Interviewer: A helical tryptophan stands out on our target, 3-demethylubiquinone-9 3-O-methyltransferase from Alphaproteobacteria, and a nanobody gathers several residues around it.

The target sequence is: MFPFGDLAKTWWTENGPLDALRGMNSLRMHILARHLAPKGRMAGKSVLDVGCGGGMASEALARLGAHVTGTDPDLRLIRAARAHAAKSRLPIRYRHGLVENIAESFDLVLLLDVVEHVEDPARIIAQATRCLNPGGILALTSVSRNAFSWGFGILAAEYLLGWVPRGTHDWNKFRNPSDILPHLRACGLECSPPVGLVYQPTDGAWHEDPHALSGNWMIIATRPCERNHKHPRRAR

The starting nanobody is: QVQLVESGGGLVQAGGSLRLSCAASGSLSPDLITGWYRQAPGKQRELVAAIGRDDMTKYADSVKGRFTLSRDNAKNTVYLQMNSLKPEDTAVYYCNVNIGRQYWGQGTQVTVSS

The two are predicted to dock like this:
Amino acid sequence: MFPFGDLAKTWWTENGPLDALRGMNSLRMHILARHLAPKGRMAGKSVLDVGCGGGMASEALARLGAHVTGTDPDLRLIRAARAHAAKSRLPIRYRHGLVENIAESFDLVLLLDVVEHVEDPARIIAQATRCLNPGGILALTSVSRNAFSWGFGILAAEYLLGWVPRGTHDWNKFRNPSDILPHLRACGLECSPPVGLVYQPTDGAWHEDPHALSGNWMIIATRPCERNHKHPRRAR
Amino acid sequence: QVQLVESGGGLVQAGGSLRLSCAASGSLSPDLITGWYRQAPGKQRELVAAIGRDDMTKYADSVKGRFTLSRDNAKNTVYLQMNSLKPEDTAVYYCNVNIGRQYWGQGTQVTVSS
């Protein structure tokens, strides 16, 4: 069964088509918390969730005390996200639109499972980077070429295509970390080594593994703080 | 074309053996196949045997000692060797891939007669 046309109604259902993503989302939020909030403090950080969908990542971060703005071009998903956040009593700002329409800057910007759906990943990375405060963090996840190409043929992603214009779903335009890292570096970001996000069926949980890049993966990229002095420090 | 294909099912008498195979299309890393589930009529799909990327395995209590899971990376295939089969093992057997969403094949029927 494919949930065409009604994904917004099933986004949050238990045992629905997106239920497996909840476990991976928990791992992704744990990794983010380690990078943004030394000593475990997410409270007070501003976050932009680009391509937020029904709001799974946005709500997780809002529960950690972050001030979250989510944006998505699909109005039906934005409406679902707003409704669910209201039921959860989470004060999340959801904007229908593209990242290009965001004028504010943020401590954290998320590109979670977005770059595999766009025609020009360099452009969306540049726009997301424009929204970063100095010292801010861009978190990016995607799926490797082989896993994406395989999954695309029988996809939940095909029935989610309201997010991506027709003609941008060429499965030959896959996204490995090596395809994405140059775009992040071209924006001046300092990138952590990619880490795999691996489902362990023996314990039912998701784990990070720097050697497991054949499926889901994550990159953390940091915008350097601005230099504001006239005396260059001695390079070591 | 993308597919996850189960094979090796059939009709067998109690006490017999079957070997199931799960093959993914050649573009999928075999370490993304999570193992085997089964579904009897009117029942929920249940885990039978799981294998992680680290080759750690887990078996349902009802099949421990009788079923053995193995992976052949050269053939892009995960196998389930089922020995000492019981009528209670009768079900459709499915393999699974989880890459943030779960994917299933069409299944292979196993029928164990008493």

How do they meet?

Designer: That residue, target Trp150, lies against the nanobody's Val2, Leu4, Leu28, Val97 and Tyr103. Numbering runs sequentially along each chain, without an antibody scheme. All structures and changes in binding here are predictions, not measurements. Each round makes substitutions in the parent, the best nanobody so far.

Interviewer: True or false: Gly100Pro with Arg101Pro binds less tightly than the parent.

Designer: In CDR3, Gly100 hydrogen-bonds backbone to backbone with target Leu21, and Arg101 rests on target Leu18. True, predicted binding is far weaker. No reliable pose emerges. Consecutive prolines may restrict the loop too much.

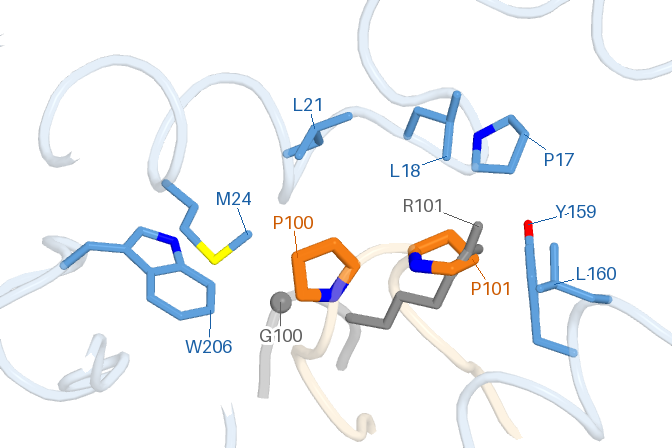
Gly100Pro and Arg101Pro, with old side chains gray, new ones orange, and target residues, including Leu18 and Leu21, blue. These views use one predicted model apiece and draw its polar contacts as dashes; the text goes by what most predictions agree on, which may be fewer bonds.

Interviewer: Does Asp54Ser with Arg101Phe hold on more tightly?

Designer: Asp54 in CDR2 hydrogen-bonds to target Gln200, while Arg101 meets target Leu18. Seemingly not; the modelled grip loosens greatly. The placement is uncertain, so contacts cannot tell us which substitution is responsible.

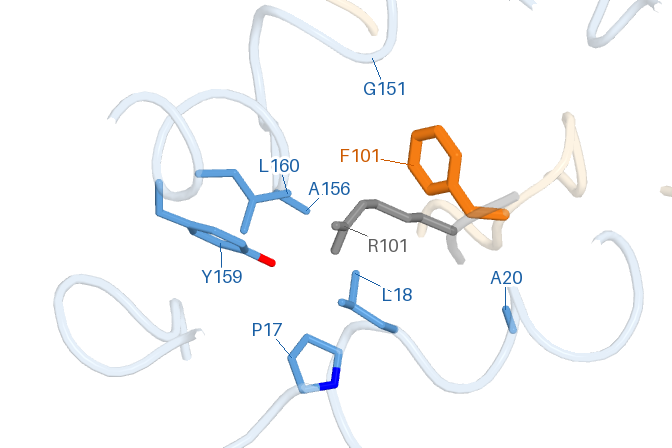
Arg101Phe, overlaid on the parent's pose, near target Pro17 and Leu18.

Interviewer: Could you say whether Thr34Leu with Gln102Glu is favourable?

Designer: Thr34 in CDR1 sits against target Tyr199 and Pro201; Gln102 in CDR3 grazes target Ala20. Very unfavourable, by prediction, with no dependable pose. Leucine may crowd that spot, or the added charge may be unwelcome.

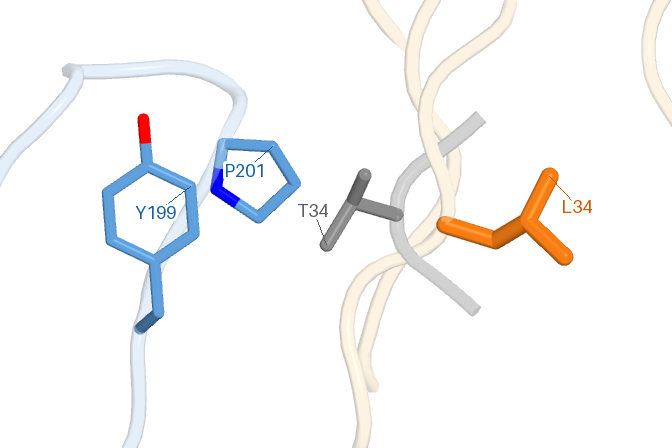
Thr34Leu, overlaid on the parent's pose, beside target Tyr199 and Pro201.

Interviewer: Tell me plainly whether Ser29Gly with Ile99Val helps or harms.

Designer: Ser29 in CDR1 brushes target Ser214. Ile99 in CDR3 contacts target Ala147, and its backbone hydrogen-bonds to target Asn216. The pair harms predicted binding severely, leaving the pose unresolved. Valine offers less hydrophobic surface and glycine adds flexibility; either could matter.

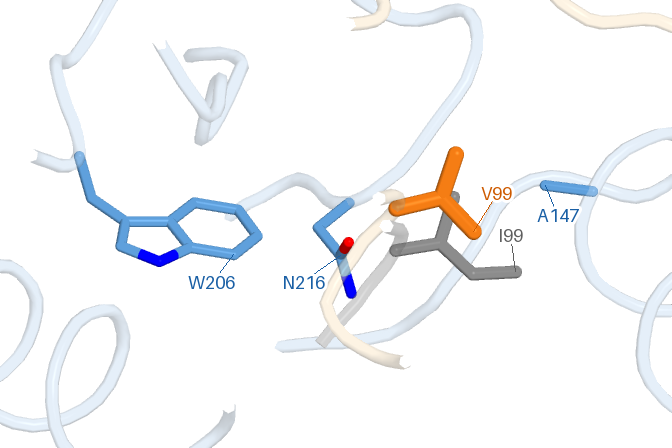
Ile99Val, overlaid on the parent's pose, near target Ala147 and Asn216.

Interviewer: True or false: Asn98Phe with Gly100Asn weakens binding.

Designer: Asn98 in CDR3 lies against target Tyr199, and Gly100 bonds to target Leu21. True, and the computed loss is large. No convincing pose remains, perhaps because the loop lacks room for bigger side chains.

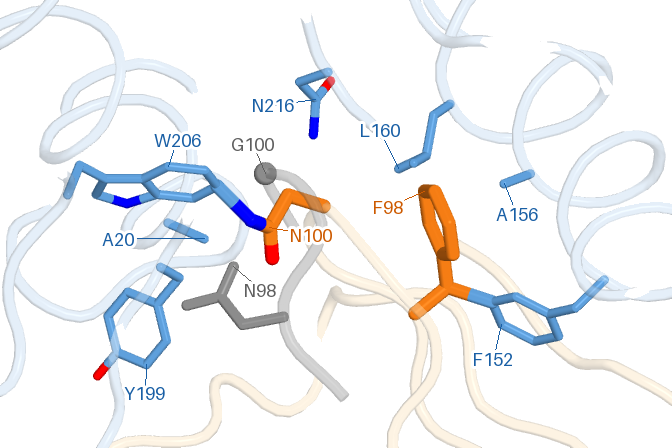
Asn98Phe and Gly100Asn with target Ala20, Tyr199 and Trp206.

Interviewer: Does Gly100Gln with Arg101Ile tighten the hold?

Designer: The parent's residues meet target Leu21 and Leu18, respectively. Seemingly not; the predicted hold loosens. Gln100 hydrogen-bonds to target Asp113 and contacts target Val143, but the backbone bond is gone. Ile101 only skims target Pro17, Leu18 and Leu155. The new contacts apparently fail to repay those lost.

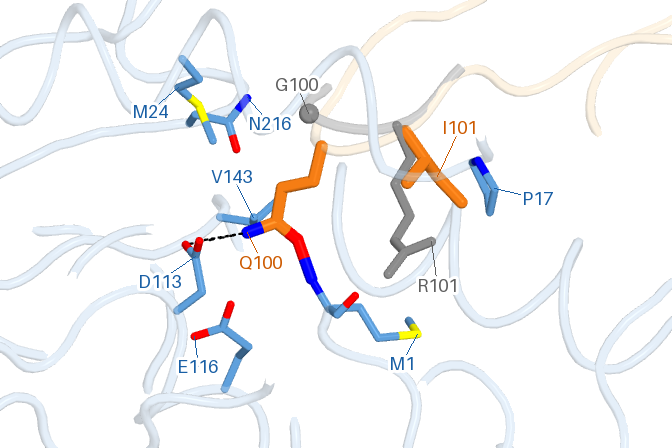
Gly100Gln and Arg101Ile with target Pro17, Asp113 and Val143.

Interviewer: Is Ile51Thr with Tyr103Trp a favourable change?

Designer: Ile51 in CDR2 just reaches target Pro201; Tyr103 in CDR3 nestles against target Trp150, Gly151, Ile154 and Leu155. No, it is predicted to be highly unfavourable, with no settled pose. The larger ring may fit that helix poorly, though its effect isn't isolated.

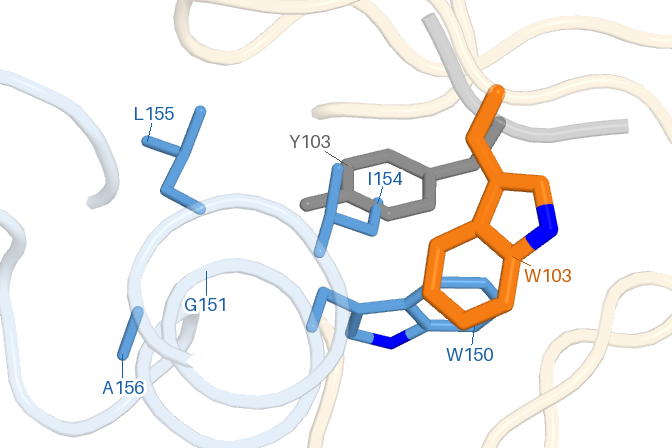
Tyr103Trp with target Trp150, Gly151, Ile154 and Leu155.

Interviewer: Plainly, does Ser27Pro with Ile99Ala help or harm?

Designer: Ser27 in CDR1 lightly touches target Asn146, and Ile99 covers target Ala147. It does great harm to modelled binding, and the pose is unclear. Alanine may leave a gap, or proline may distort CDR1.

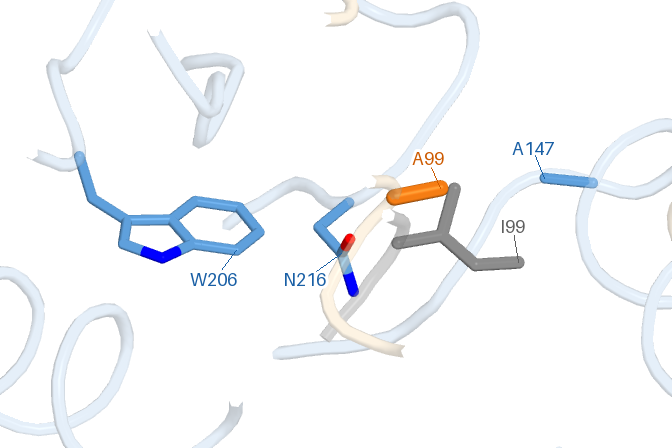
Ile99Ala, overlaid on the parent's pose, near target Ala147 and Trp206.

Interviewer: True or false: Asn98Phe with Ile99Gly binds less tightly.

Designer: Asn98 leans on target Tyr199, and Ile99 on target Ala147. True, far less tightly in the prediction, without a trustworthy pose. Valine, alanine and glycine at 99 all accompany losses, suggesting that bulk matters there, although each comes with another substitution.

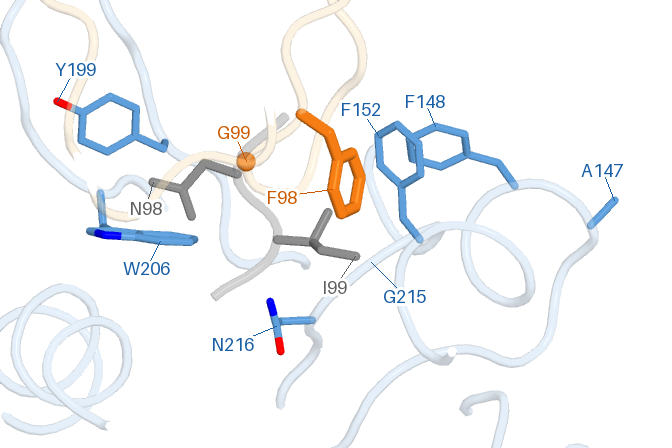
Asn98Phe and Ile99Gly with target Ala147, Tyr199 and Asn216.

Interviewer: Does Gly52Asp with Arg101Met grip more tightly?

Designer: Gly52 in CDR2 hardly reaches target Gln200, Pro201 and Thr202; Arg101 rests on target Leu18. Seemingly yes; predicted binding improves, and this becomes the parent. Asp52 fits against target Gln200 and Thr202, hydrogen-bonding to the threonine's backbone and side chain. Binder Ala50 also gains contact with that threonine, while binder Asp54 loses its bond to target Gln200. Met101 merely brushes target Pro17 and Leu155. A carboxylate suits backbone amide and hydroxyl donors, so aspartate plausibly contributes, but the gain belongs to the pair.

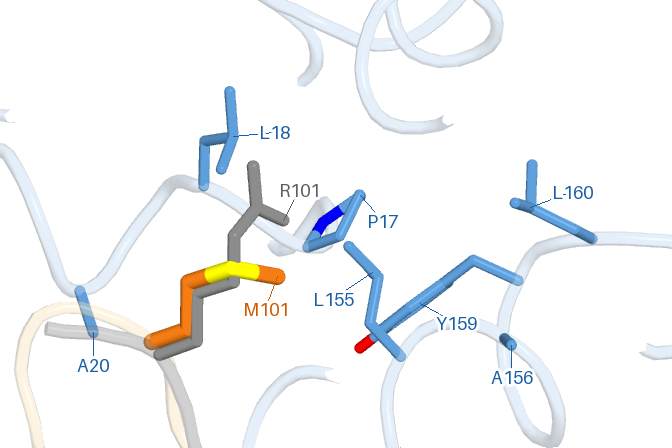
Arg101Met with target Pro17, Leu18 and Leu155.

Interviewer: Could you say whether Asp52Phe with Gly100Asn is favourable?

Designer: Asp52 bonds to target Thr202; in this parent, Gly100 only grazes target residues including Leu21 and Trp206. Strongly unfavourable, as computed, with no clear placement. Phenylalanine cannot make aspartate's hydrogen bonds, and asparagine may crowd CDR3.

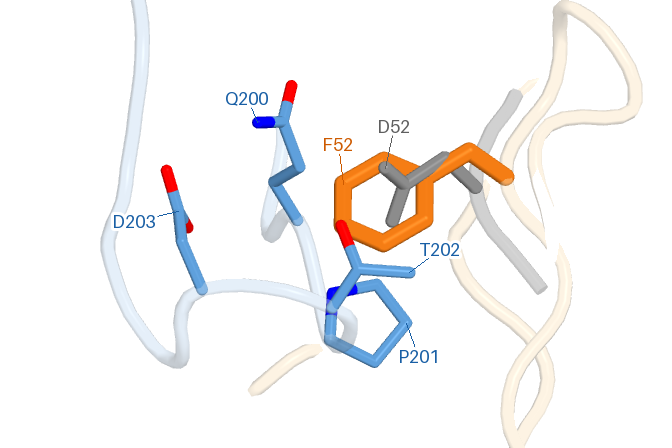
Asp52Phe, overlaid on the parent's pose, near target Gln200 and Thr202.

Interviewer: Tell me whether Asp52Leu with Thr57Ile helps or harms.

Designer: Both are in CDR2, where Asp52 bonds to target Thr202 and Thr57 skims it. The pair harms predicted binding badly, and no firm pose emerges. Leucine is roughly aspartate's shape, hinting that polarity matters, though Ile57 could also be responsible.

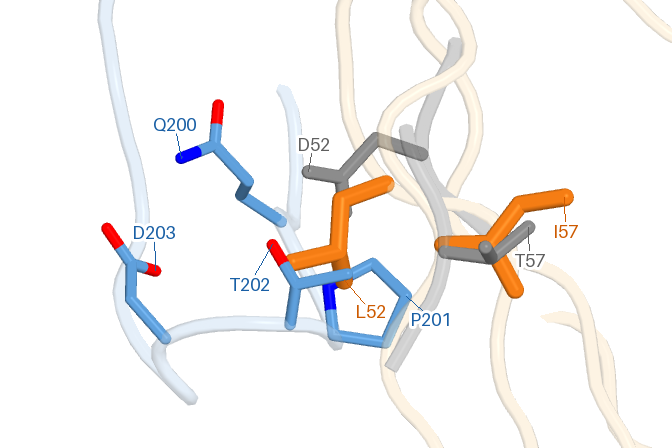
Asp52Leu and Thr57Ile, overlaid on the parent's pose, near target Gln200 and Thr202.

Interviewer: True or false: Leu32Tyr with Arg53Val weakens binding.

Designer: Leu32 in CDR1 lies on target Gly215. Arg53 in CDR2 forms a salt bridge with target Asp209 and contacts target Ala212. True, modelled binding falls sharply, and the pose is doubtful. Valine cannot keep the charge pairing, and tyrosine may be too large.

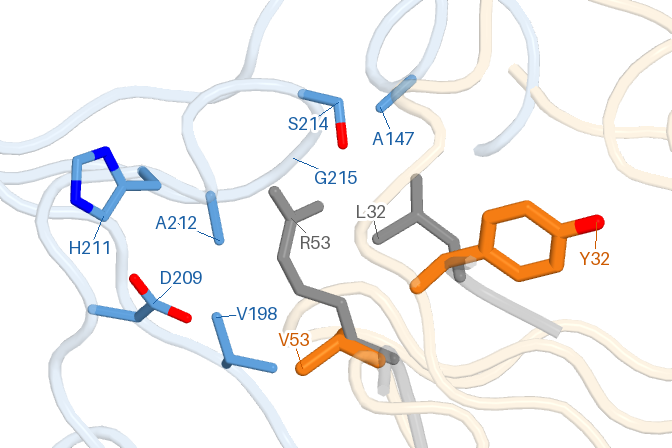
Leu32Tyr and Arg53Val, overlaid on the parent's pose, near target Asp209, Ala212 and Gly215.

Interviewer: Does Met56Ser with Ile99Leu hold on more tightly?

Designer: Met56 in CDR2 brushes target Thr202; Ile99 meets target Ala147 and Asn216. Seemingly yes; the computed hold strengthens, and both substitutions join the parent. Ser56 and Leu99 keep their predecessors' contacts, while the backbone of framework Ser25 gains a hydrogen bond to target Trp150. Leucine preserves bulk with different branching, possibly letting the nanobody settle differently, but the local contacts don't explain the gain.

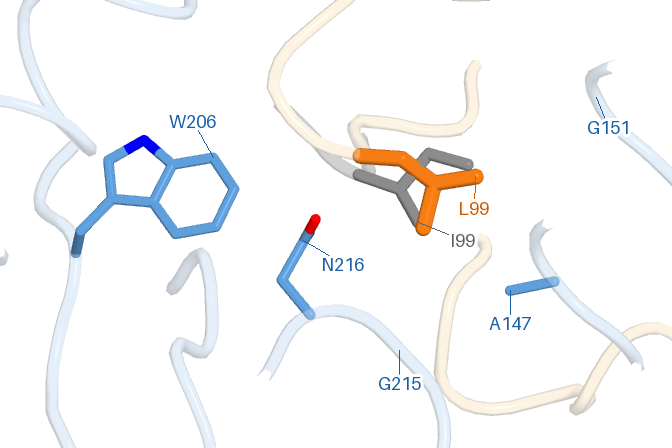
Ile99Leu with target Ala147, Trp206 and Asn216.

Interviewer: Would Ala50Met with Lys58Ser be favourable?

Designer: In CDR2, Ala50 sits against target Pro201 and Thr202, while Lys58 lies along that threonine and hydrogen-bonds to its backbone. No, the prediction is very unfavourable, with no reliable pose. Methionine may overfill the space, and serine is probably too short to replace lysine.

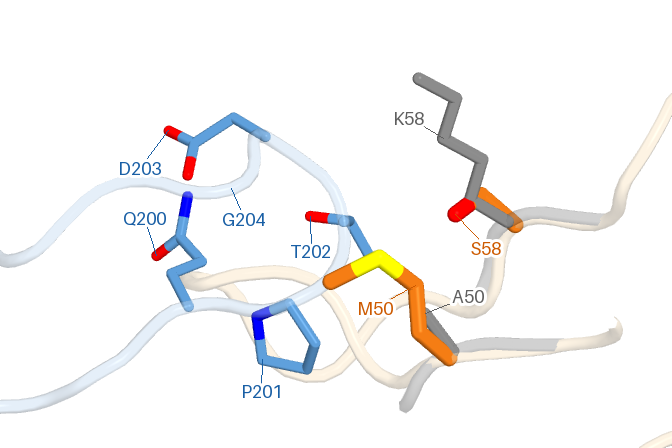
Ala50Met and Lys58Ser, overlaid on the parent's pose, near target Pro201 and Thr202.

Interviewer: Tell me plainly whether Thr57Ile with Lys58Glu helps or harms.

Designer: Thr57 grazes target Thr202, and Lys58 bonds to its backbone. It harms predicted binding greatly, leaving the placement uncertain. Glutamate cannot donate lysine's hydrogen bond and might repel nearby target Asp203. However, Thr57Ile appears in another losing pair and may share the blame.

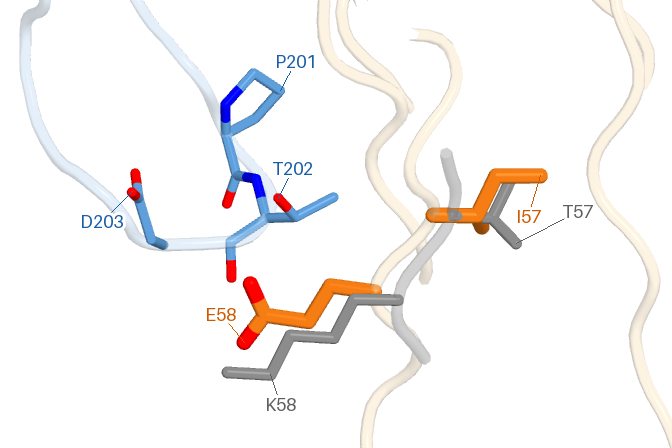
Thr57Ile and Lys58Glu, overlaid on the parent's pose, near target Thr202 and Asp203.

Interviewer: Which design comes out best overall?

Designer: The one carrying Gly52Asp, Met56Ser, Ile99Leu and Arg101Met. It is predicted to bind far better than the start, with moderate confidence in its interface.

Its sequence is: QVQLVESGGGLVQAGGSLRLSCAASGSLSPDLITGWYRQAPGKQRELVAAIDRDDSTKYADSVKGRFTLSRDNAKNTVYLQMNSLKPEDTAVYYCNVNLGMQYWGQGTQVTVSS

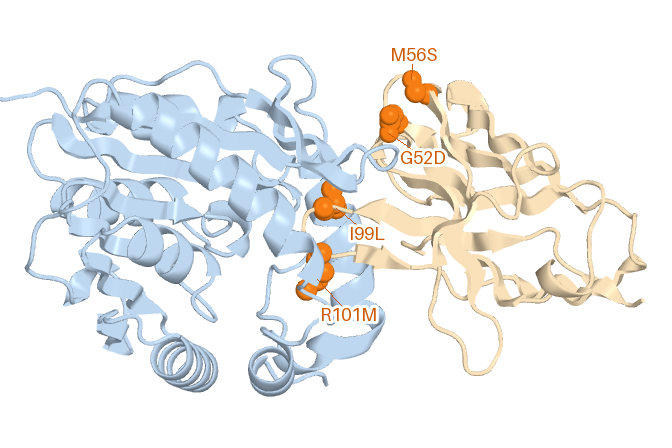
The whole final complex, with the target pale blue, the binder pale orange, and side chains that differ from the start as orange spheres.

Interviewer: What does this target want from a binder?

Designer: The predictions favour hydrophobic cover for target Trp150, supplied by binder Val2, Leu4, Leu28, Val97 and Tyr103. In CDR3 they favour a leucine-sized side chain at 99 against target Ala147, and glycine at 100. In the final model that glycine bonds to the backbone of target Leu21, and Met101 rests on target Leu18. Around target Thr202, they favour a small residue at binder position 50, a hydrogen-bond acceptor such as aspartate at 52, and a long donor such as lysine at 58.

They disfavour binder variants that shrink 99, replace Gly100 or Lys58, make 52 or 53 hydrophobic, or enlarge 32, 34, 50, 98 or 103. Because the substitutions all come in pairs, each preference at a single position remains an inference.